# Mutational analysis of a minibinder against a TerD domain-containing protein

The binder covers a surface of β-strands and neighbouring loops on a TerD domain-containing protein from *Marmoricola endophyticus*. The strands offer both backbone hydrogen bonds and hydrophobic side chains.

Target sequence: MEATVLLANSAQGDSSGTVHALGLGWTQTTTPLGQCAVVVFLELEPHEQLTSRDLHLELVDEDGTQVLFGTDPTTDQPAPLTIAGKIEAAAQAGHTPCTSTTNALAFNIAAGMALKDNTRYEWRLEIDQTLIARRSFAVANS

Starting binder, 82 residues: SLRLRIYPKFDGGGILVQLPNGTFNFYPIANPEAILRRPEARRVLEEFMRQVEEAVRQGKSQEEINALYEQFLKDVKRALRQ

In silico complex, binder last:
Amino acid sequence: MEATVLLANSAQGDSSGTVHALGLGWTQTTTPLGQCAVVVFLELEPHEQLTSRDLHLELVDEDGTQVLFGTDPTTDQPAPLTIAGKIEAAAQAGHTPCTSTTNALAFNIAAGMALKDNTRYEWRLEIDQTLIARRSFAVANS
Amino acid sequence: SLRLRIYPKFDGGGILVQLPNGTFNFYPIANPEAILRRPEARRVLEEFMRQVEEAVRQGKSQEEINALYEQFLKDVKRALRQ
């Protein structure tokens, strides 16, 4: 299994399992972060298809500290953003499992994430607790 | 073609929802252990998850699902205050 992480201004999937993206491949932005998308390409070999896997995607700063986004309902304070779930691939009619597949995922990121000026950040993707891909970007002075 | 599904994991800080356009939205649920320990808050969370699953089946828009999440945040905060 191999993965690639790219950043887009917007992205959406289609019924064929591909992604349409605008402004794909940026590496510099401003704060607060505008609405954007994290685009992930997963390349699955035939033996990796139809297998349940844990996905974990998070944003960290230069020190590896998780960026805060979201609200802890007990404290009313921001909490670490951790995007996680189980990936389970299901074959549709006409699928040929003897062929490697590229599977595009687009994760929408809501506007308003507070980031520090002149700071580098990194999206980190783990599959089954293994770091498989990352994508850095910089926040320019506004 | 191969379709990927994502199931929520509370140790991951929220749920991922695949929209009809194939894009995933993440809805953070911070401190899920505090929610799960309180019966009323747990009931609110379970209702939210049922509502989202049904909305996805019905092909509801991102805006409609976002509204469910905003209402969930209000309801769970109220339940945790009890």

All structures and binding outcomes here are computed, not measured. Each candidate derives from the best design so far, called the reference, and is compared with it. Mutated residues always belong to the binder.

## Asparagine 21 to proline, threonine 23 to glycine

Loop residue Asn21 touches target Gln12, while Thr23, in the third strand, contacts target Gly13, Ala106 and Asn108. Predicted affinity is essentially unchanged. Pro21 lies along target Gln12 to Ser15, perhaps offsetting the contacts that Gly23 gives up.

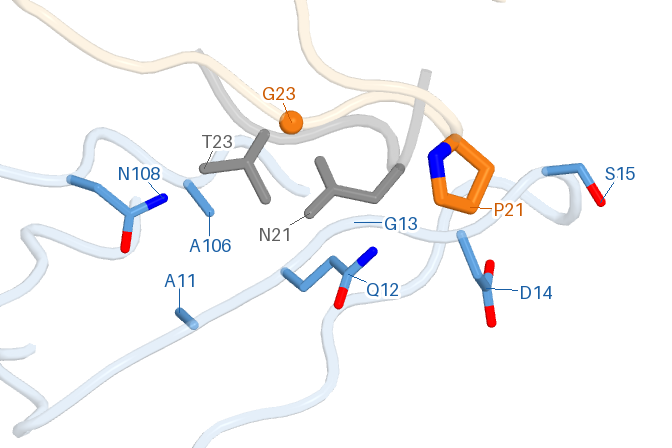
Asparagine 21 to proline and threonine 23 to glycine near target Gln12 and Ala106, with old side chains gray, new ones orange and target residues blue. In every panel, a dashed line is a polar contact in that particular model; some don't hold up in repeat predictions, and the text doesn't count them.

## Asparagine 25 to threonine

Asn25, in the third strand, hydrogen-bonds to target Asn108. The candidate is comparable by the score. Thr25 only grazes that residue, suggesting the bond is dispensable.

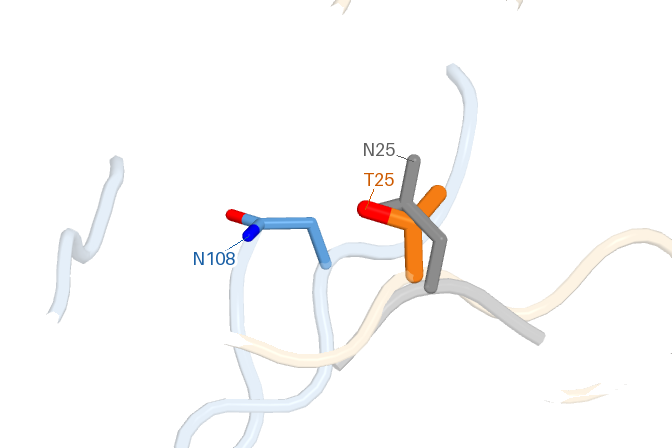
Asparagine 25 to threonine beside target Asn108.

## Leucine 2 to phenylalanine, leucine 16 to lysine, asparagine 25 to arginine

First-strand Leu2 touches target Gln49, Ala89 and His95; second-strand Leu16 meets target Ile83 and Phe107; Asn25 bonds to target Asn108. The candidate is less likely to bind, by the model. No reliable pose emerges. Placing charged Lys16 against hydrophobic residues is a plausible but unisolated cause.

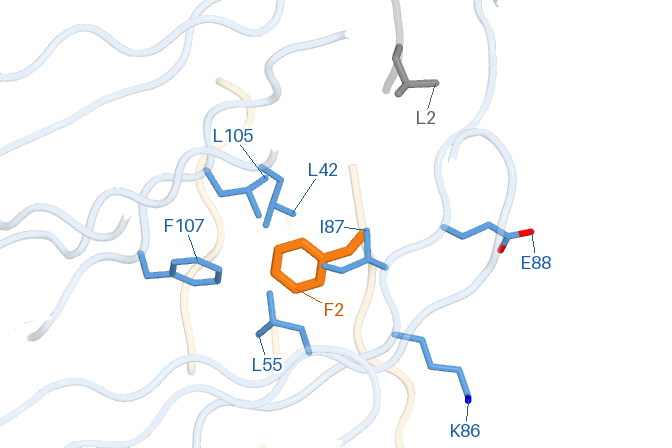
Leucine 2 to phenylalanine, overlaid on the reference pose, with target Leu42, Ile87 and Leu105.

## Lysine 77 to phenylalanine

Lys77, in the third helix, forms a salt bridge with target Asp76. Predicted affinity holds steady. Phe77 rests on target Pro73, apparently an even exchange of charge pairing for nonpolar contact.

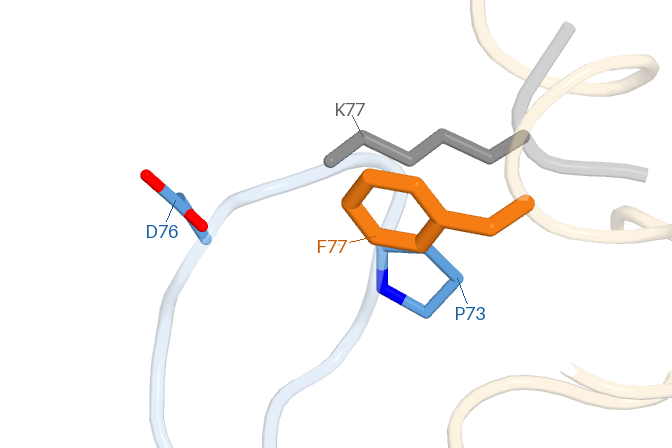
Lysine 77 to phenylalanine near target Pro73 and Asp76.

## Tyrosine 7 to tryptophan, glycine 12 to asparagine

First-strand Tyr7 hydrogen-bonds to target Lys86 and Glu88, and loop residue Gly12 skims target Thr82 to Ala84. Modelled binding is similar. Trp7 loses steady contact and Asn12 adds little, but new backbone bonds from binder Phe26 to target Asn108 and Ala110 may compensate.

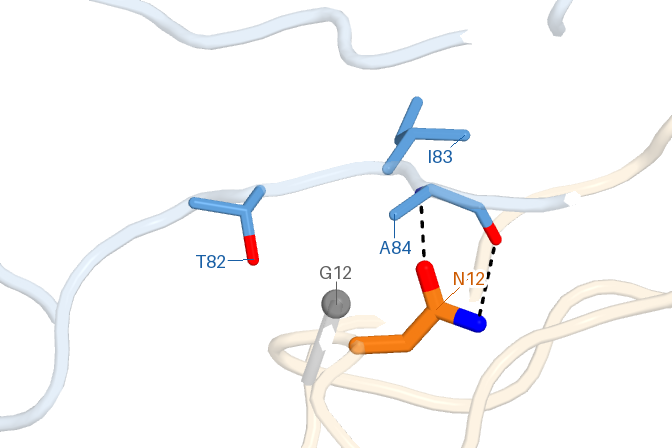
Glycine 12 to asparagine near target Thr82, Ile83 and Ala84.

## Asparagine 21 to aspartate

In the reference, still the starting design, Asn21 leans on target Gln12. The candidate is predicted to bind more tightly and becomes the reference. Asp21 makes a backbone hydrogen bond with target Gly13, possibly because aspartate favors a suitable loop conformation.

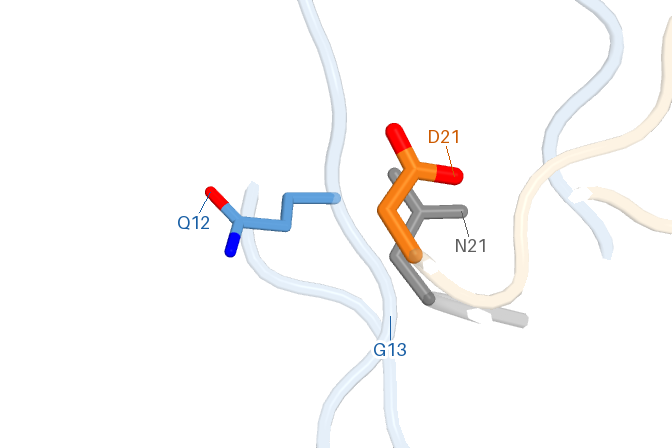
Asparagine 21 to aspartate beside target Gln12 and Gly13.

## Phenylalanine 10 to tyrosine, valine 17 to isoleucine, phenylalanine 24 to tyrosine

Loop residue Phe10 and second-strand Val17 lack steady target contacts. Third-strand Phe24 covers target Leu105 and Phe107, and its backbone pairs with target Ala106 and Asn108. Predicted affinity is much higher, and all three mutations are kept.

Tyr24 retains the pairing and the contact with target Phe107, while Tyr10 and Ile17 remain off the interface. Binder Leu2 and Tyr27 gain contacts with target Ala91 and Ala110, respectively. The binder may sit better overall, but no single mutation can be credited.

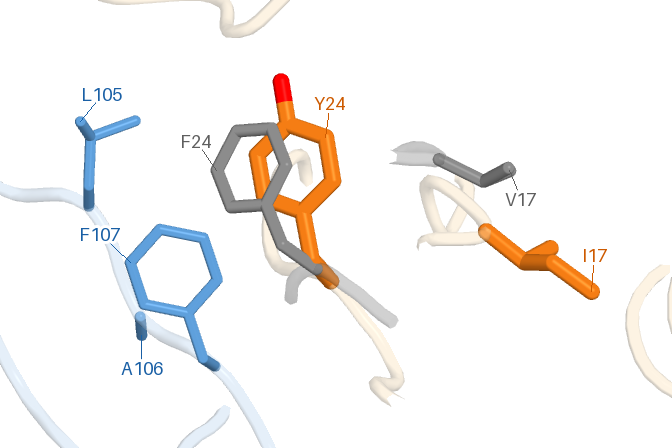
Phenylalanine 24 to tyrosine and valine 17 to isoleucine, with target Leu105 to Phe107.

## Glycine 12 to valine, asparagine 25 to tyrosine, alanine 30 to asparagine

Gly12 and Asn25 now brush target Thr82 and Asn108, respectively, and loop residue Ala30 touches target Gly70 and Thr71. The mutations are predicted to destabilize the complex greatly. Tyr25 meets target Asn108 and Asn30 moves to target Asp72 and Ala79, while binder Asp21 loses its hydrogen bond. The added bulk may unseat the binder.

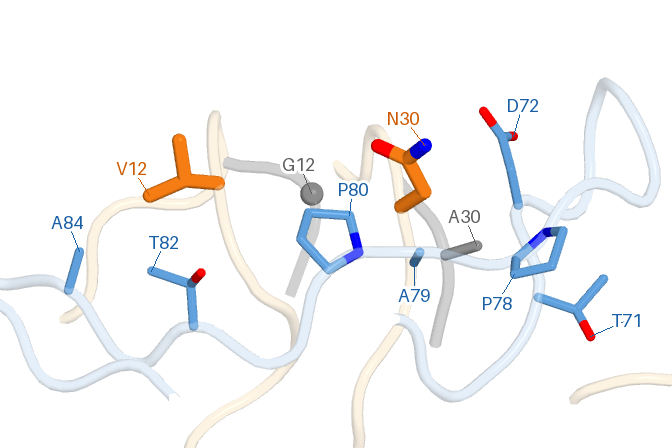
Alanine 30 to asparagine and glycine 12 to valine near target Asp72, Ala79 and Thr82.

## Tyrosine 7 to methionine, aspartate 21 to asparagine

Tyr7 contacts target Lys86 and Glu88, and Asp21 bonds to target Gly13. The candidate is far inferior by the score. Met7 preserves both contacts, whereas Asn21 scarcely reaches the target. The reversion probably contributes, given aspartate's earlier advantage.

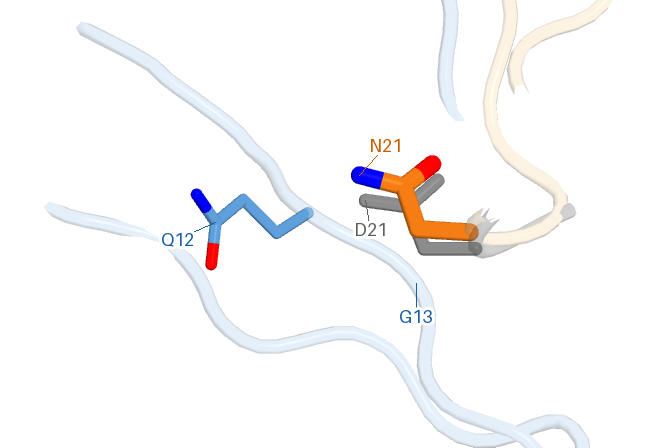
Aspartate 21 to asparagine beside target Gln12 and Gly13.

## Leucine 19 to glutamine

Second-strand Leu19 has no persistent target contact. Predicted affinity is lower. Gln19 has none either, yet binder Pro28 and Ala34 lose their respective contacts with target Met113 and Pro73. The effect may be indirect, through the binder's own fold.

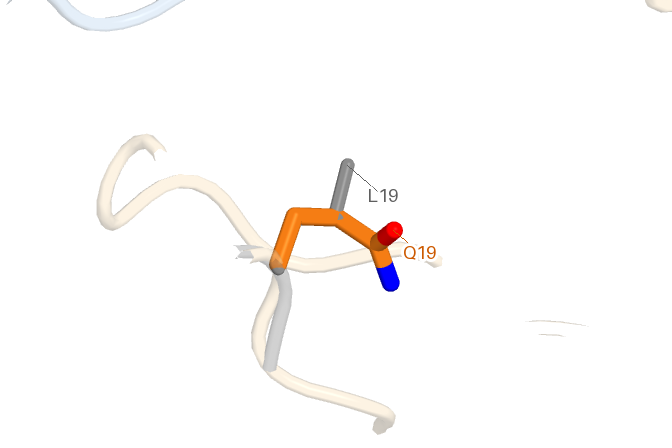
Leucine 19 to glutamine, with no target residue close enough to draw.

## Leucine 4 to tyrosine, isoleucine 6 to methionine, alanine 30 to valine

In the first strand, Leu4 touches target Leu42, Ala89, Asn103 and Leu105, and Ile6 touches target Leu55, Gly85, Ile87 and Phe107. Ala30 meets target Gly70 and Thr71. The candidate is predicted to bind much more weakly. Met6 and Val30 keep their partners and add others, but Tyr4 leaves target Leu42 and Leu105, and binder Ser1 unpairs from target Gln92. The ring may be too large for this site.

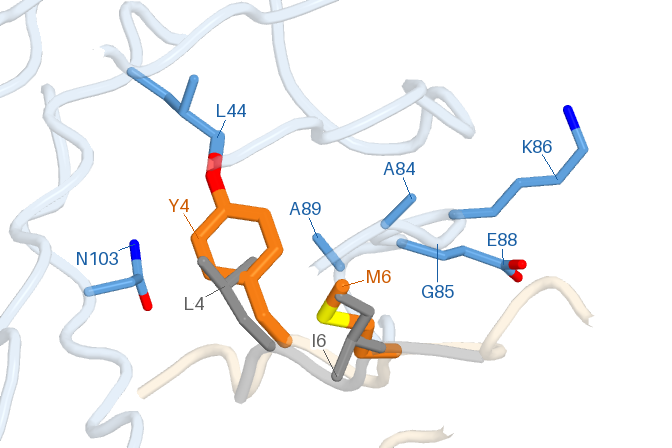
Leucine 4 to tyrosine and isoleucine 6 to methionine near target Leu44, Gly85 and Asn103.

## Arginine 5 to phenylalanine, leucine 16 to glutamine, asparagine 66 to lysine

First-strand Arg5 pairs with the backbone of target Glu88, Leu16 covers target Ile83 and Phe107, and third-helix Asn66 grazes target Ala110 and Ala111. Binding is far less likely, by the model. The binder cannot be placed with confidence. This again accompanies a polar residue at position 16, suggesting a need for hydrophobicity there.

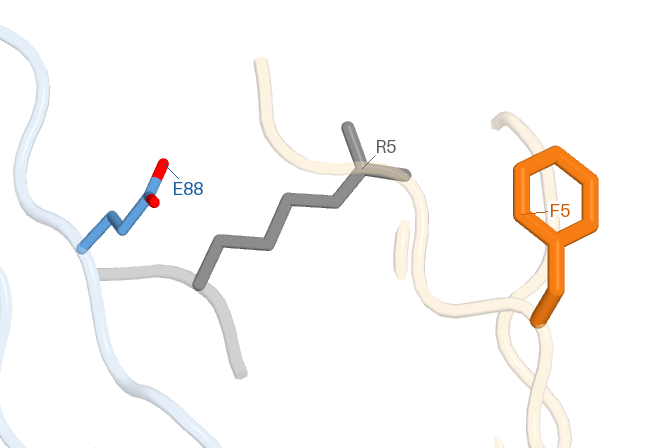
Arginine 5 to phenylalanine, overlaid on the reference pose, beside target Glu88.

## Aspartate 11 to glutamine, glutamate 70 to glutamine

Neither loop residue Asp11 nor third-helix Glu70 holds a steady target contact. The mutations are predicted to stabilize the complex, and both enter the reference. Gln11 hydrogen-bonds to the backbone of target Ala84, and Gln70 to that of target Ala111. Unlike carboxylates, amides can donate hydrogen bonds to backbone carbonyls, which may explain the joint gain.

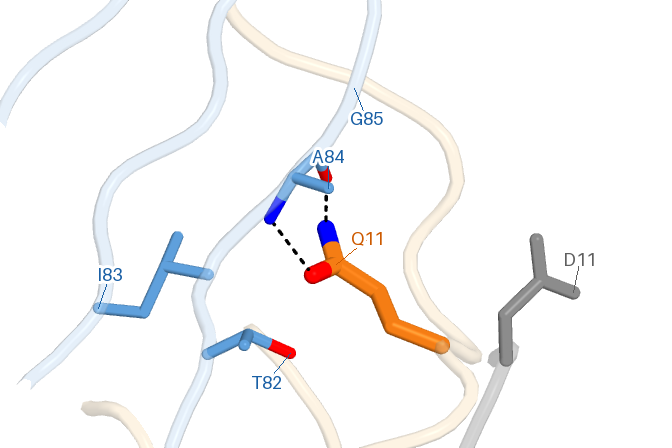
Aspartate 11 to glutamine near target Ala84, with the old binder overlaid on the new pose.

## Arginine 3 to proline, arginine 5 to serine, phenylalanine 26 to leucine

Arg3 and Arg5 pair with the target backbone at Ala90 and Glu88, and third-strand Phe26 covers target Ile83 and Ile109. Predicted affinity is much lower. These contacts survive, but binder Ser1 moves from target Gln92 to Asp14, and binder Leu2 leaves target Gln49. Proline, which lacks a backbone amide hydrogen, may distort the first strand.

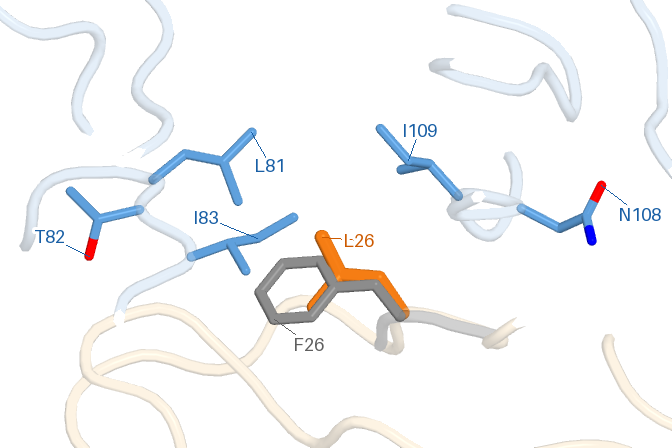
Phenylalanine 26 to leucine near target Ile83 and Ile109.

## Leucine 2 to isoleucine, alanine 30 to methionine

Leu2 sits among target Gln49, Ala89, Ala91 and His95, and Ala30 touches target Thr71. By the score, this candidate is markedly inferior. The pose shifts: Ile2 meets target Ile87, Asn103 and Leu105, and Met30 meets target Gly112. Binder Arg3 pairs with target Glu88 instead of Ala90, suggesting that the strand slips into a poorer register.

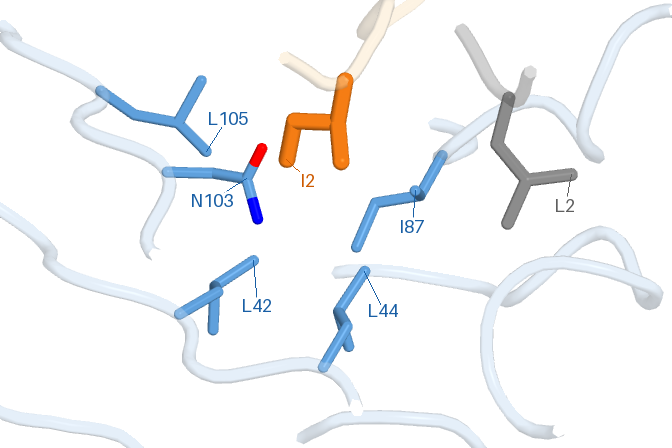
Leucine 2 to isoleucine near target Ile87 and Leu105, with the old binder overlaid on the new pose.

## Leucine 19 to arginine, tyrosine 24 to tryptophan, phenylalanine 26 to isoleucine

Leu19 lies off the interface, while Tyr24 and Phe26 pair along target Ala106 to Ala110. Much weaker binding is predicted. Trp24 and Ile26 keep that pairing, and Arg19 makes only glancing contact. Binder Arg3 again pairs with target Glu88, so the first strand appears to slip, although the local contacts do not explain why.

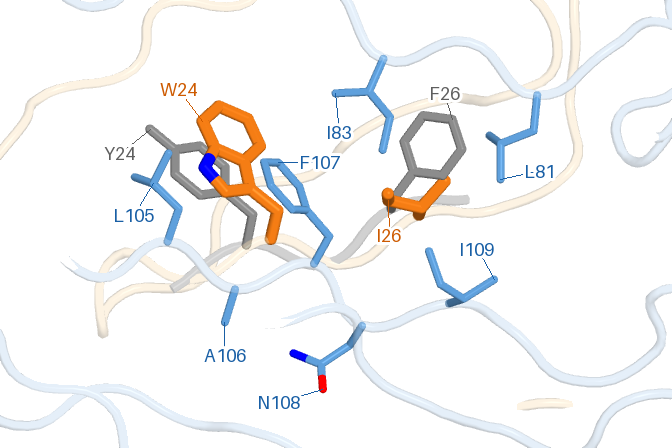
Phenylalanine 26 to isoleucine and tyrosine 24 to tryptophan near target Ile83, Phe107 and Ile109.

## The final design and the target's preferences

The best design carries Tyr10, Gln11, Ile17, Asp21, Tyr24 and Gln70. Its interface is modelled with confidence, and its predicted affinity is far higher than at the start.

Final sequence: SLRLRIYPKYQGGGILIQLPDGTYNFYPIANPEAILRRPEARRVLEEFMRQVEEAVRQGKSQEEINALYQQFLKDVKRALRQ

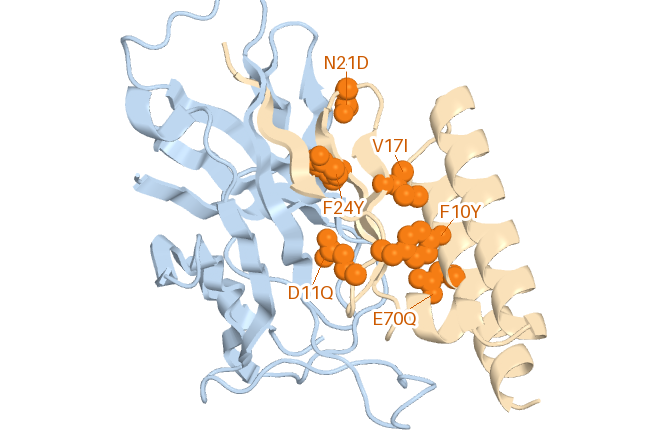
The final complex, with the target pale blue, the binder pale orange and mutated side chains as orange spheres.

The predictions favor backbone pairing with two target segments: binder positions 1, 3, 5 and 7 along target Gln92 to Lys86, and positions 24 and 26 along target Ala106 to Ala110. They favor aliphatic side chains at binder Leu2, Leu4, Ile6 and Leu16, with aromatic Tyr24 and Phe26 over target Phe107, Ile83 and Ile109. Polar binder residues Asp21, Gln11 and Gln70 add hydrogen bonds to the target backbone, while positions 25 and 77 tolerate some change.

The predictions disfavor replacing binder Leu19 with a polar residue. On the less certain evidence of combined mutations, they also argue against polar residues at binder position 16, proline at 3, added bulk at 4 or 30, and changes that move the first strand out of register.